Shaping a minibinder against an NTF2-related export protein

The target is an NTF2-related export protein from Sarcoptiformes: MALQSSTLKINHACESGKKFAELFYEQLDKNRHLIGQLYHDTATLIWNGNHIVGKANIVQFYTNLPGIDTNLNGIDSQPVSPIISKDHTSILVTCNGRMAINRRQQHFNESFMLIAENNVWKIVTDTFRNY

The starting design is a helical minibinder of 85 residues: DDDDDDALARFLLIQLYLGFPYEPEKALKRFERAVRRNFPGVFRSPAYREVIRELRRLIRDGDDDDDEDELRRLVRRLARAFRER

Folding the sequences together gives this model.
Amino acid sequence: MALQSSTLKINHACESGKKFAELFYEQLDKNRHLIGQLYHDTATLIWNGNHIVGKANIVQFYTNLPGIDTNLNGIDSQPVSPIISKDHTSILVTCNGRMAINRRQQHFNESFMLIAENNVWKIVTDTFRNY
Amino acid sequence: DDDDDDALARFLLIQLYLGFPYEPEKALKRFERAVRRNFPGVFRSPAYREVIRELRRLIRDGDDDDDEDELRRLVRRLARAFRER
């Protein structure tokens, strides 16, 4: 009934991370005012080296960005080892692609760590860099 | 508007998919409450009810080897029920 094997957990994490990333960028591109529902209250975002702490501040940051149009190239995701995640089930998601901000397109990488809290999966750390 | 509803529906489906293997009863209960509240037409539809019944069967009778593929198929059927609303 619940996941019982490491192979099953890895396959599930891969598919889950992909679905989450696709939702994330669709919301960021089209429904930015809803982006906060994907973040934990205490989440941190590092955007090109700039630290933004807390869900409210992250939402405000995105609200102030120009329009975004994202083309994903790759999404990789895996469960975080219990040695590291200890008391939580965690998934690491790594994304790359091209993102146009105010119609200026650049390549980007983004990674986020997901945890489950009360059976709701949310981002706790998010690191973005474009180039 | 319709874009907000589509985003919420996808959020709910993803949360169900992520949570079901870990705590299936809680994940399903949370999902159904949200669907009843935000998508009452879908909640009452035969397509939705059929899939929920199969998810409950999966909780009772599931086999680890087949459960992931079956869950994925059932979530896809839920997604279709939302699209056809």

The binder's first helix lies between a helical stretch of the target, running from His12 to Glu26, and a strand carrying Val120 and Trp121. Target Phe20, Leu23, Leu38 and Trp121 provide a nonpolar surface, with polar residues around it. All structures and binding effects here are computed, and none has been measured in an experiment. The starting design serves as the running best until a step outranks it.

What does R60M do in binder helix 4, where Arg60 has no lasting contact with the target? Predicted binding is unchanged, and the replacement is set aside. Met60 also fails to engage the target, which probably explains why losing the charge matters little.

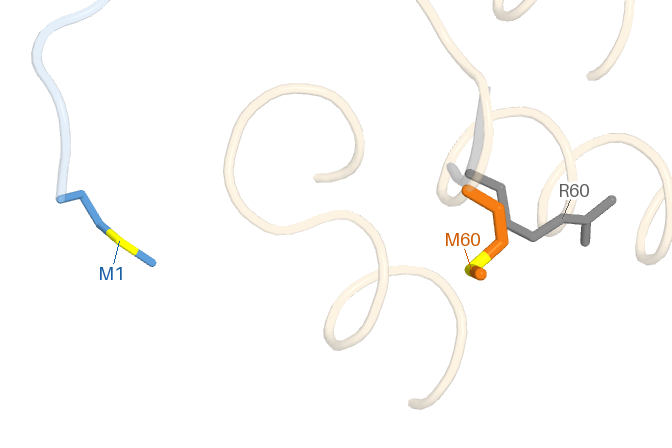
R60M near target Met1, with the old side chain in gray, the new one in orange and target residues in blue. These views use one predicted model apiece and draw its polar contacts as dashes; the text counts only contacts that most of the models share.

Does I59V matter in the same helix, where Ile59 only grazes target Met1? The design ranks about the same, so Ile59 stays. The shorter valine makes no steady contact, and binder Pro21 and Asp64 lose their packing against target Leu3 and Gln4, respectively. These contacts near the target's N-terminus seem to contribute little.

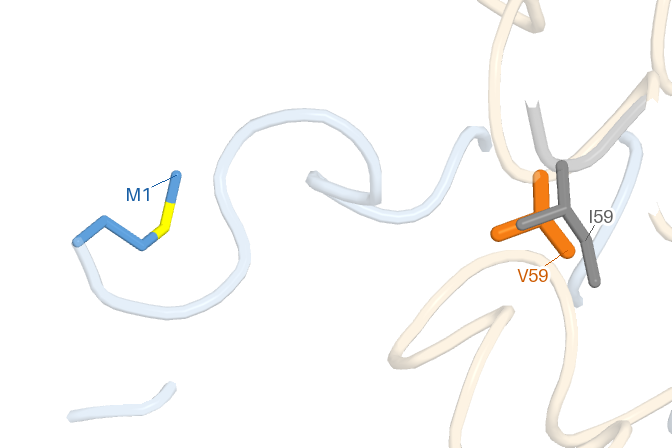
I59V beside target Met1.

In binder helix 5, Asp64 rests against target Gln4, so what follows from D64S? No change in affinity is expected, and the running best stands. Ser64 merely brushes target Leu8, again suggesting that the Gln4 contact is dispensable.

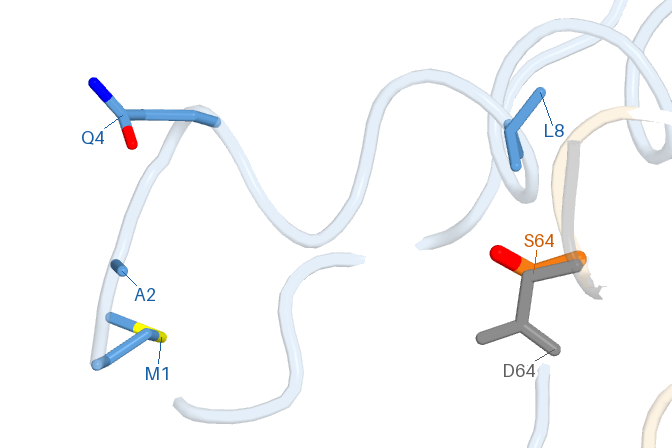
D64S with target Met1, Ala2, Gln4 and Leu8.

How does E68A fare, given that Glu68 in helix 5 lies against target His12 and hydrogen bonds to it? It performs about equally in silico and is not kept. Ala68 has no stable contact with the target. The glutamate's hydrogen bond may bring little net benefit, as is common when water can satisfy both partners.

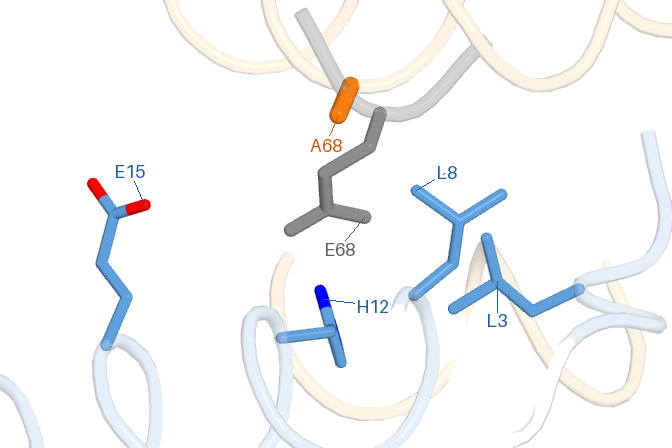
E68A with target Leu3, Leu8, His12 and Glu15.

What happens with Q15W in helix 1, where Gln15 fits against target Val120 and Trp121 and hydrogen bonds to the Trp121 backbone? The replacement is predicted to weaken binding, and Gln15 remains. The complex cannot be placed reliably, so the new contacts are unknown. Plausibly, the bulky ring crowds the site and cannot reproduce the amide's hydrogen bonding.

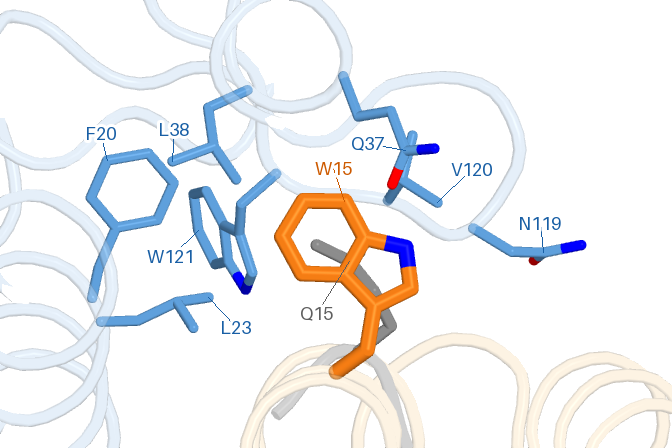
Q15W among target Phe20, Leu23, Leu38, Val120 and Trp121.

What is the effect of Y17M+G62S? In helix 1, Tyr17 touches target His12, Glu15, Ser16 and Lys19, and its backbone hydrogen bonds to His12, while Gly62, in a binder loop, just reaches target Met1. Predicted binding holds level, and neither replacement is adopted. Met17 touches only Lys19, and Ser62 has no steady partner. Binder Pro21 and Asp64 lose some packing, and binder Glu68 loses its hydrogen bond. The contacts do not explain why these losses are tolerated.

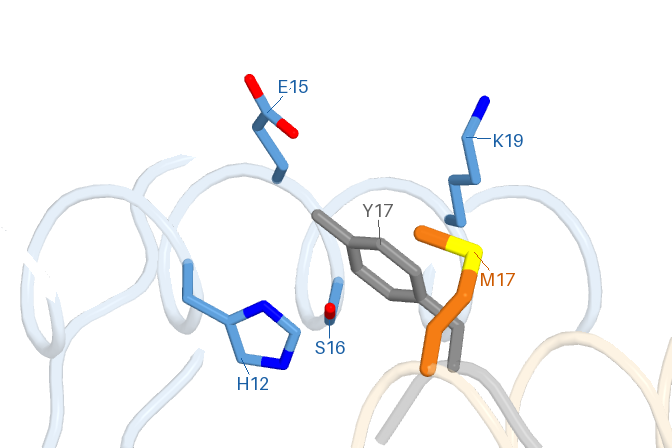
Y17M with target His12, Glu15, Ser16 and Lys19.

What if E68L puts leucine in place of the helix 5 glutamate that touches and hydrogen bonds to target His12? The design ranks higher and becomes the running best. Leu68 lies against target Met1 and His12, while binder Tyr17 loses touch with target Ser16. Since alanine makes no difference here, the gain probably comes from added nonpolar packing rather than from removing the charge alone.

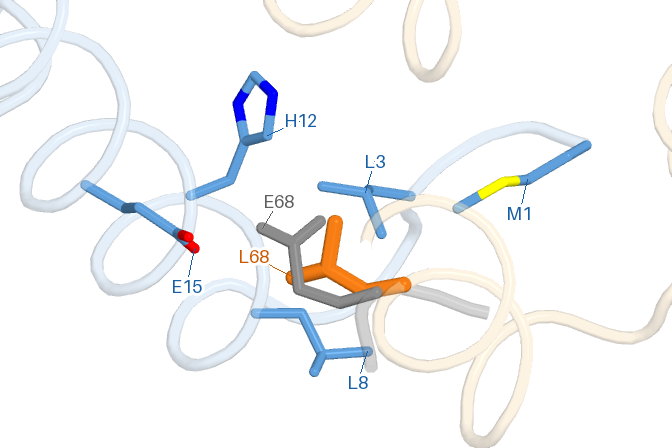
E68L with target Met1, Leu3, Leu8, His12 and Glu15.

How does helix 1 respond to F11Y+G19S, when Phe11 sits against target Leu23, Gln37 and Leu38, and Gly19 scarcely meets target Asn119 and Trp121? The pair is expected to enhance affinity, and both are carried forward. Tyr11 keeps the same neighbors. Ser19 touches Asn119 and hydrogen bonds to its backbone and to Trp121, and binder Glu23 regains a hydrogen bond to Asn119. A small hydroxyl reaching nearby polar groups is a plausible cause, but this step cannot separate the two replacements.

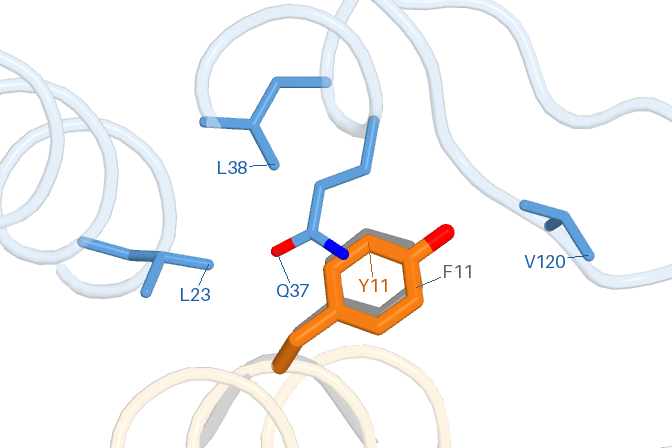
F11Y with target Leu23, Gln37, Leu38 and Val120.

What comes of I14V, which trims a carbon from a helix 1 side chain in contact with target Lys19 and Leu23? Predicted binding is greatly improved, and Val14 joins the running best. It touches the same residues, while binder Arg10 gains packing against target Glu26. Perhaps the smaller side chain lets the helix settle more comfortably, though the contacts hardly account for so large an effect.

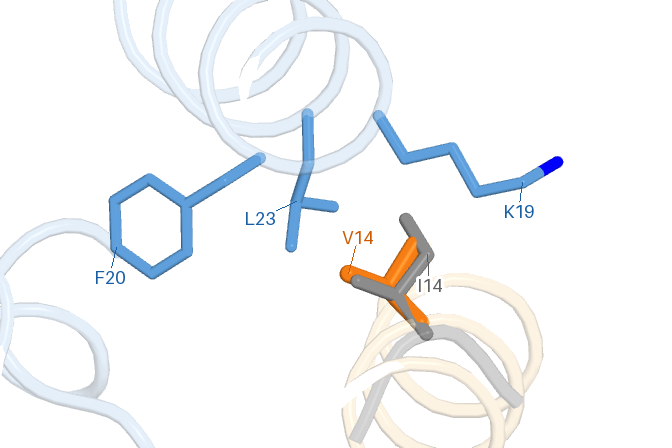
I14V with target Lys19, Phe20 and Leu23.

Near the end of helix 1, Pro21 meets target Leu3 and His12, so what does P21I do? The variant underperforms in silico, and proline stays. Ile21 keeps the His12 contact but loses Leu3. Proline's compact ring and restricted backbone may suit this end of the helix better than a branched side chain does.

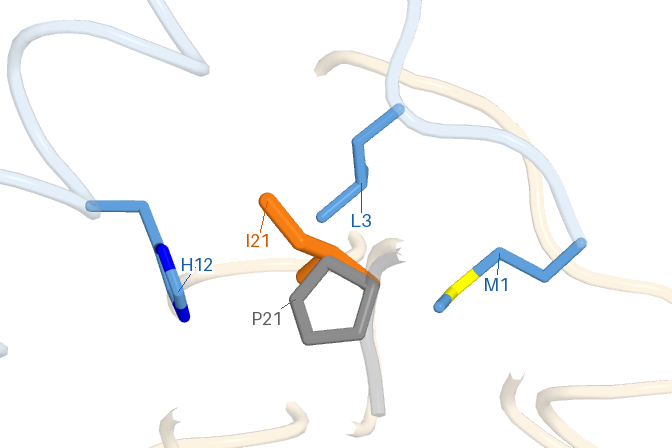
P21I with target Met1, Leu3 and His12.

Where does V14I+Y22D rank, given that Val14 touches target Lys19 and Leu23, and Tyr22, also in helix 1, leans on target Thr89 and Trp121? It ranks far lower and is discarded. Ile14 has the same partners as valine, whereas Asp22 only skims Thr89. A short, charged side chain is probably a poor substitute for a ring beside tryptophan. However, restoring isoleucine undoes a large predicted gain and could explain the drop by itself.

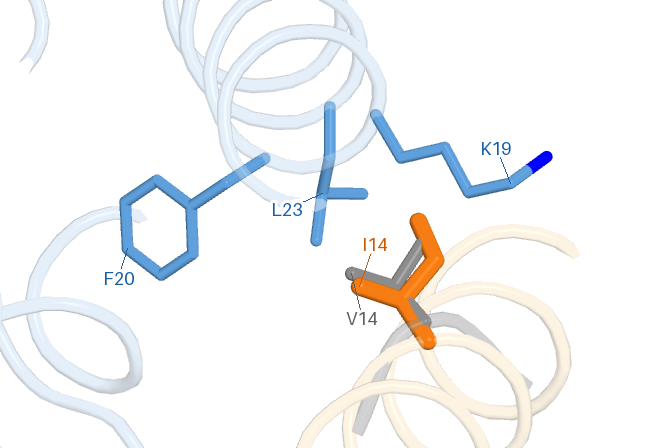
V14I with target Lys19, Phe20 and Leu23.

What does Q15M+R30Q do along the target strand? Binder Gln15 contacts target Val120 and Trp121 and hydrogen bonds to the latter's backbone, while Arg30 in helix 2 touches Val120 and hydrogen bonds to the backbone of target Asn118. Predicted binding is sharply reduced, so both original residues stay. Met15 touches target Phe20, Val120 and Trp121 but lacks the backbone bond. Gln30 keeps the Asn118 bond and adds one to target Asn119, yet loses Val120. Together with Q15W, this suggests that the amide at position 15 matters, although the loss of Arg30 may share the blame.

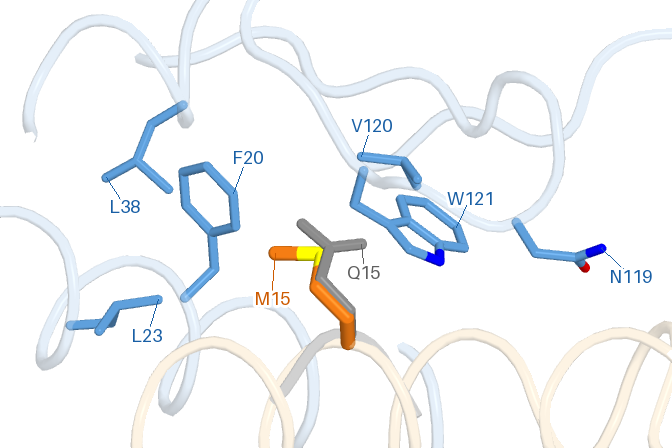
Q15M among target Phe20, Leu23, Leu38, Val120 and Trp121.

How does Y11V+L71W turn out, when Tyr11 covers target Leu23, Gln37 and Leu38, and Leu71 in helix 5 touches target Met1? The pair is expected to reduce affinity greatly and is dropped. Val11 reaches only Leu23, and Trp71 lies against target His12. Elsewhere, binder Leu18 and Tyr22 gain contact with His12, and binder Arg30 gains packing against target Asn118. Binder Leu68 loses His12, and binder Tyr17 and Arg72 lose packing against target Glu15. Either the missing ring at position 11 or the new bulk near His12 could be responsible.

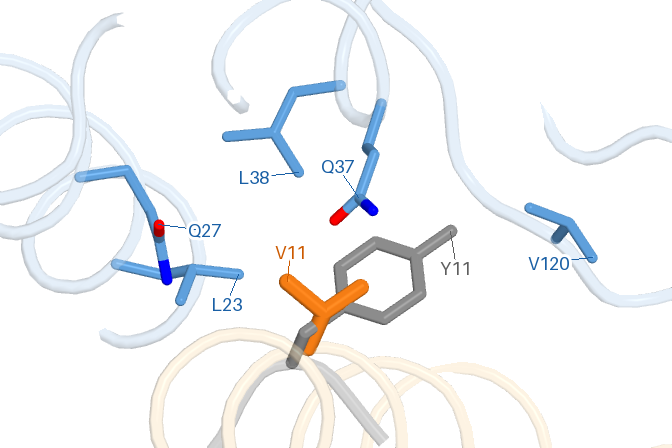
Y11V with target Leu23, Gln27, Gln37, Leu38 and Val120.

What about L18M in helix 1, where Leu18 nestles against target Ser16 and Trp121 and its backbone hydrogen bonds to Trp121? This replacement is predicted to strengthen binding and enters the running best. Met18 preserves those interactions and also reaches target Phe20, while binder Asp4 gains packing against target His33. The longer, flexible side chain probably fills this nonpolar recess more fully.

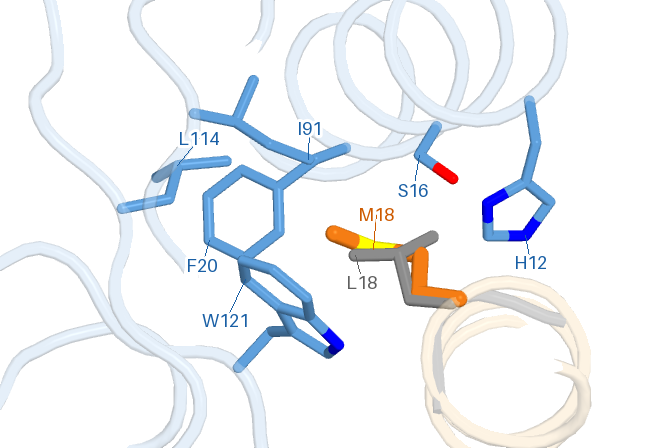
L18M among target His12, Ser16, Phe20, Ile91, Leu114 and Trp121.

Does A7S make a difference early in helix 1, where Ala7 touches target Asn31? The ranking is essentially unchanged, and alanine is retained. Ser7 keeps that contact and hydrogen bonds to target Gln27. Binder Asp4 also gains a hydrogen bond to Asn31, and binder Leu58 meets target Met1. The new bonds may only repay the cost of taking polar groups out of water.

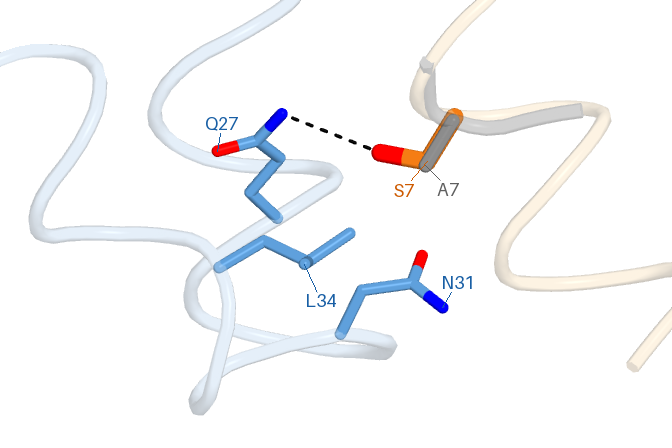
A7S with target Gln27, Asn31 and Leu34.

What results from Y17N, now that Tyr17 spans target His12, Glu15 and Lys19, hydrogen bonding to Glu15 and, through its own backbone, to His12? The variant falls far below the running best in silico and is rejected. Asn17 keeps the backbone bond and hydrogen bonds to target Ser16, but the ring's packing is gone. Binder Val14 gains contact with target Phe20, as do binder Glu23 and Lys26 with target Asn119, apparently without making up for it. A short polar side chain seems unable to cover this surface.

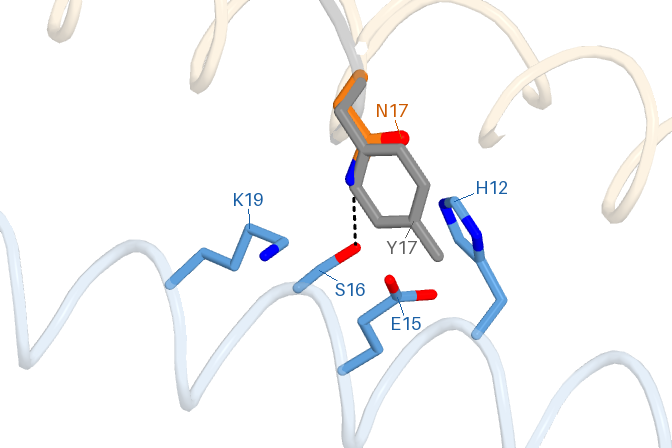
Y17N with target His12, Glu15, Ser16 and Lys19.

And what of Y17F, which keeps that ring but removes the hydroxyl bonded to target Glu15? Predicted binding is unchanged, so tyrosine stays. Phe17 retains the backbone bond and lies across target His12, Glu15, Ser16 and Lys19, while binder Pro21 and Leu58 pick up contact with target Met1. The hydroxyl appears dispensable. Since methionine is also tolerated in an earlier paired step, the likely need is for a sizable, mostly nonpolar side chain.

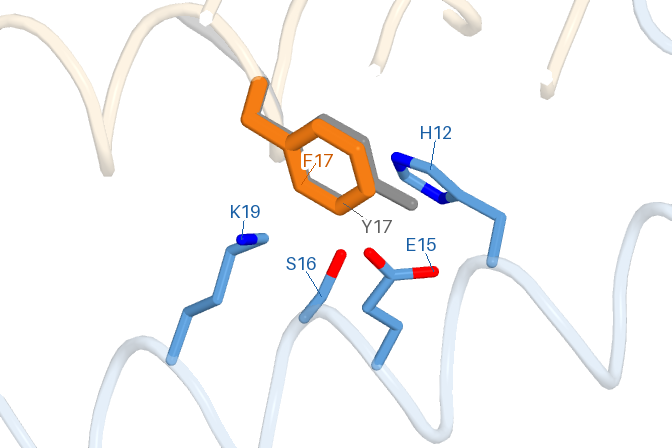
Y17F with target His12, Glu15, Ser16 and Lys19.

The best design overall carries F11Y+I14V+L18M+G19S+E68L, ranks far higher than the start and has a confidently predicted interface: DDDDDDALARYLLVQLYMSFPYEPEKALKRFERAVRRNFPGVFRSPAYREVIRELRRLIRDGDDDDDLDELRRLVRRLARAFRER

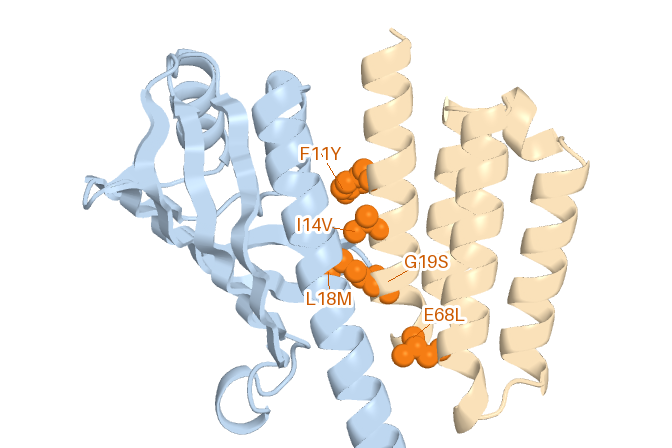
The whole final complex, with the target in pale blue, the binder in pale orange and the side chains that differ from the start as orange spheres.

Against this target, the predictions favor an interface carried by binder helix 1, with side chains closely matched in size to the surface. They prefer valine to isoleucine at position 14, against target Lys19 and Leu23, and methionine to leucine at 18, reaching target Phe20 and Trp121. They also favor glutamine at 15 for its bond to the target backbone, a large and mostly nonpolar residue at 17, and proline at 21. From helix 5, leucine at 68 adds support beside target His12. An aromatic ring at binder positions 11 and 22, serine at 19 and arginine at 30 also fit the predictions, though the evidence comes only from paired replacements.

The predictions argue against extra bulk at binder positions 14 and 15, a short polar residue at 17 and isoleucine at 21. They show no benefit from the replacements tried at peripheral positions 59 to 64, or from an added hydrogen bond at position 7. The clearest predicted gains come from adjusting the size and reach of nonpolar side chains where the binder already meets the target.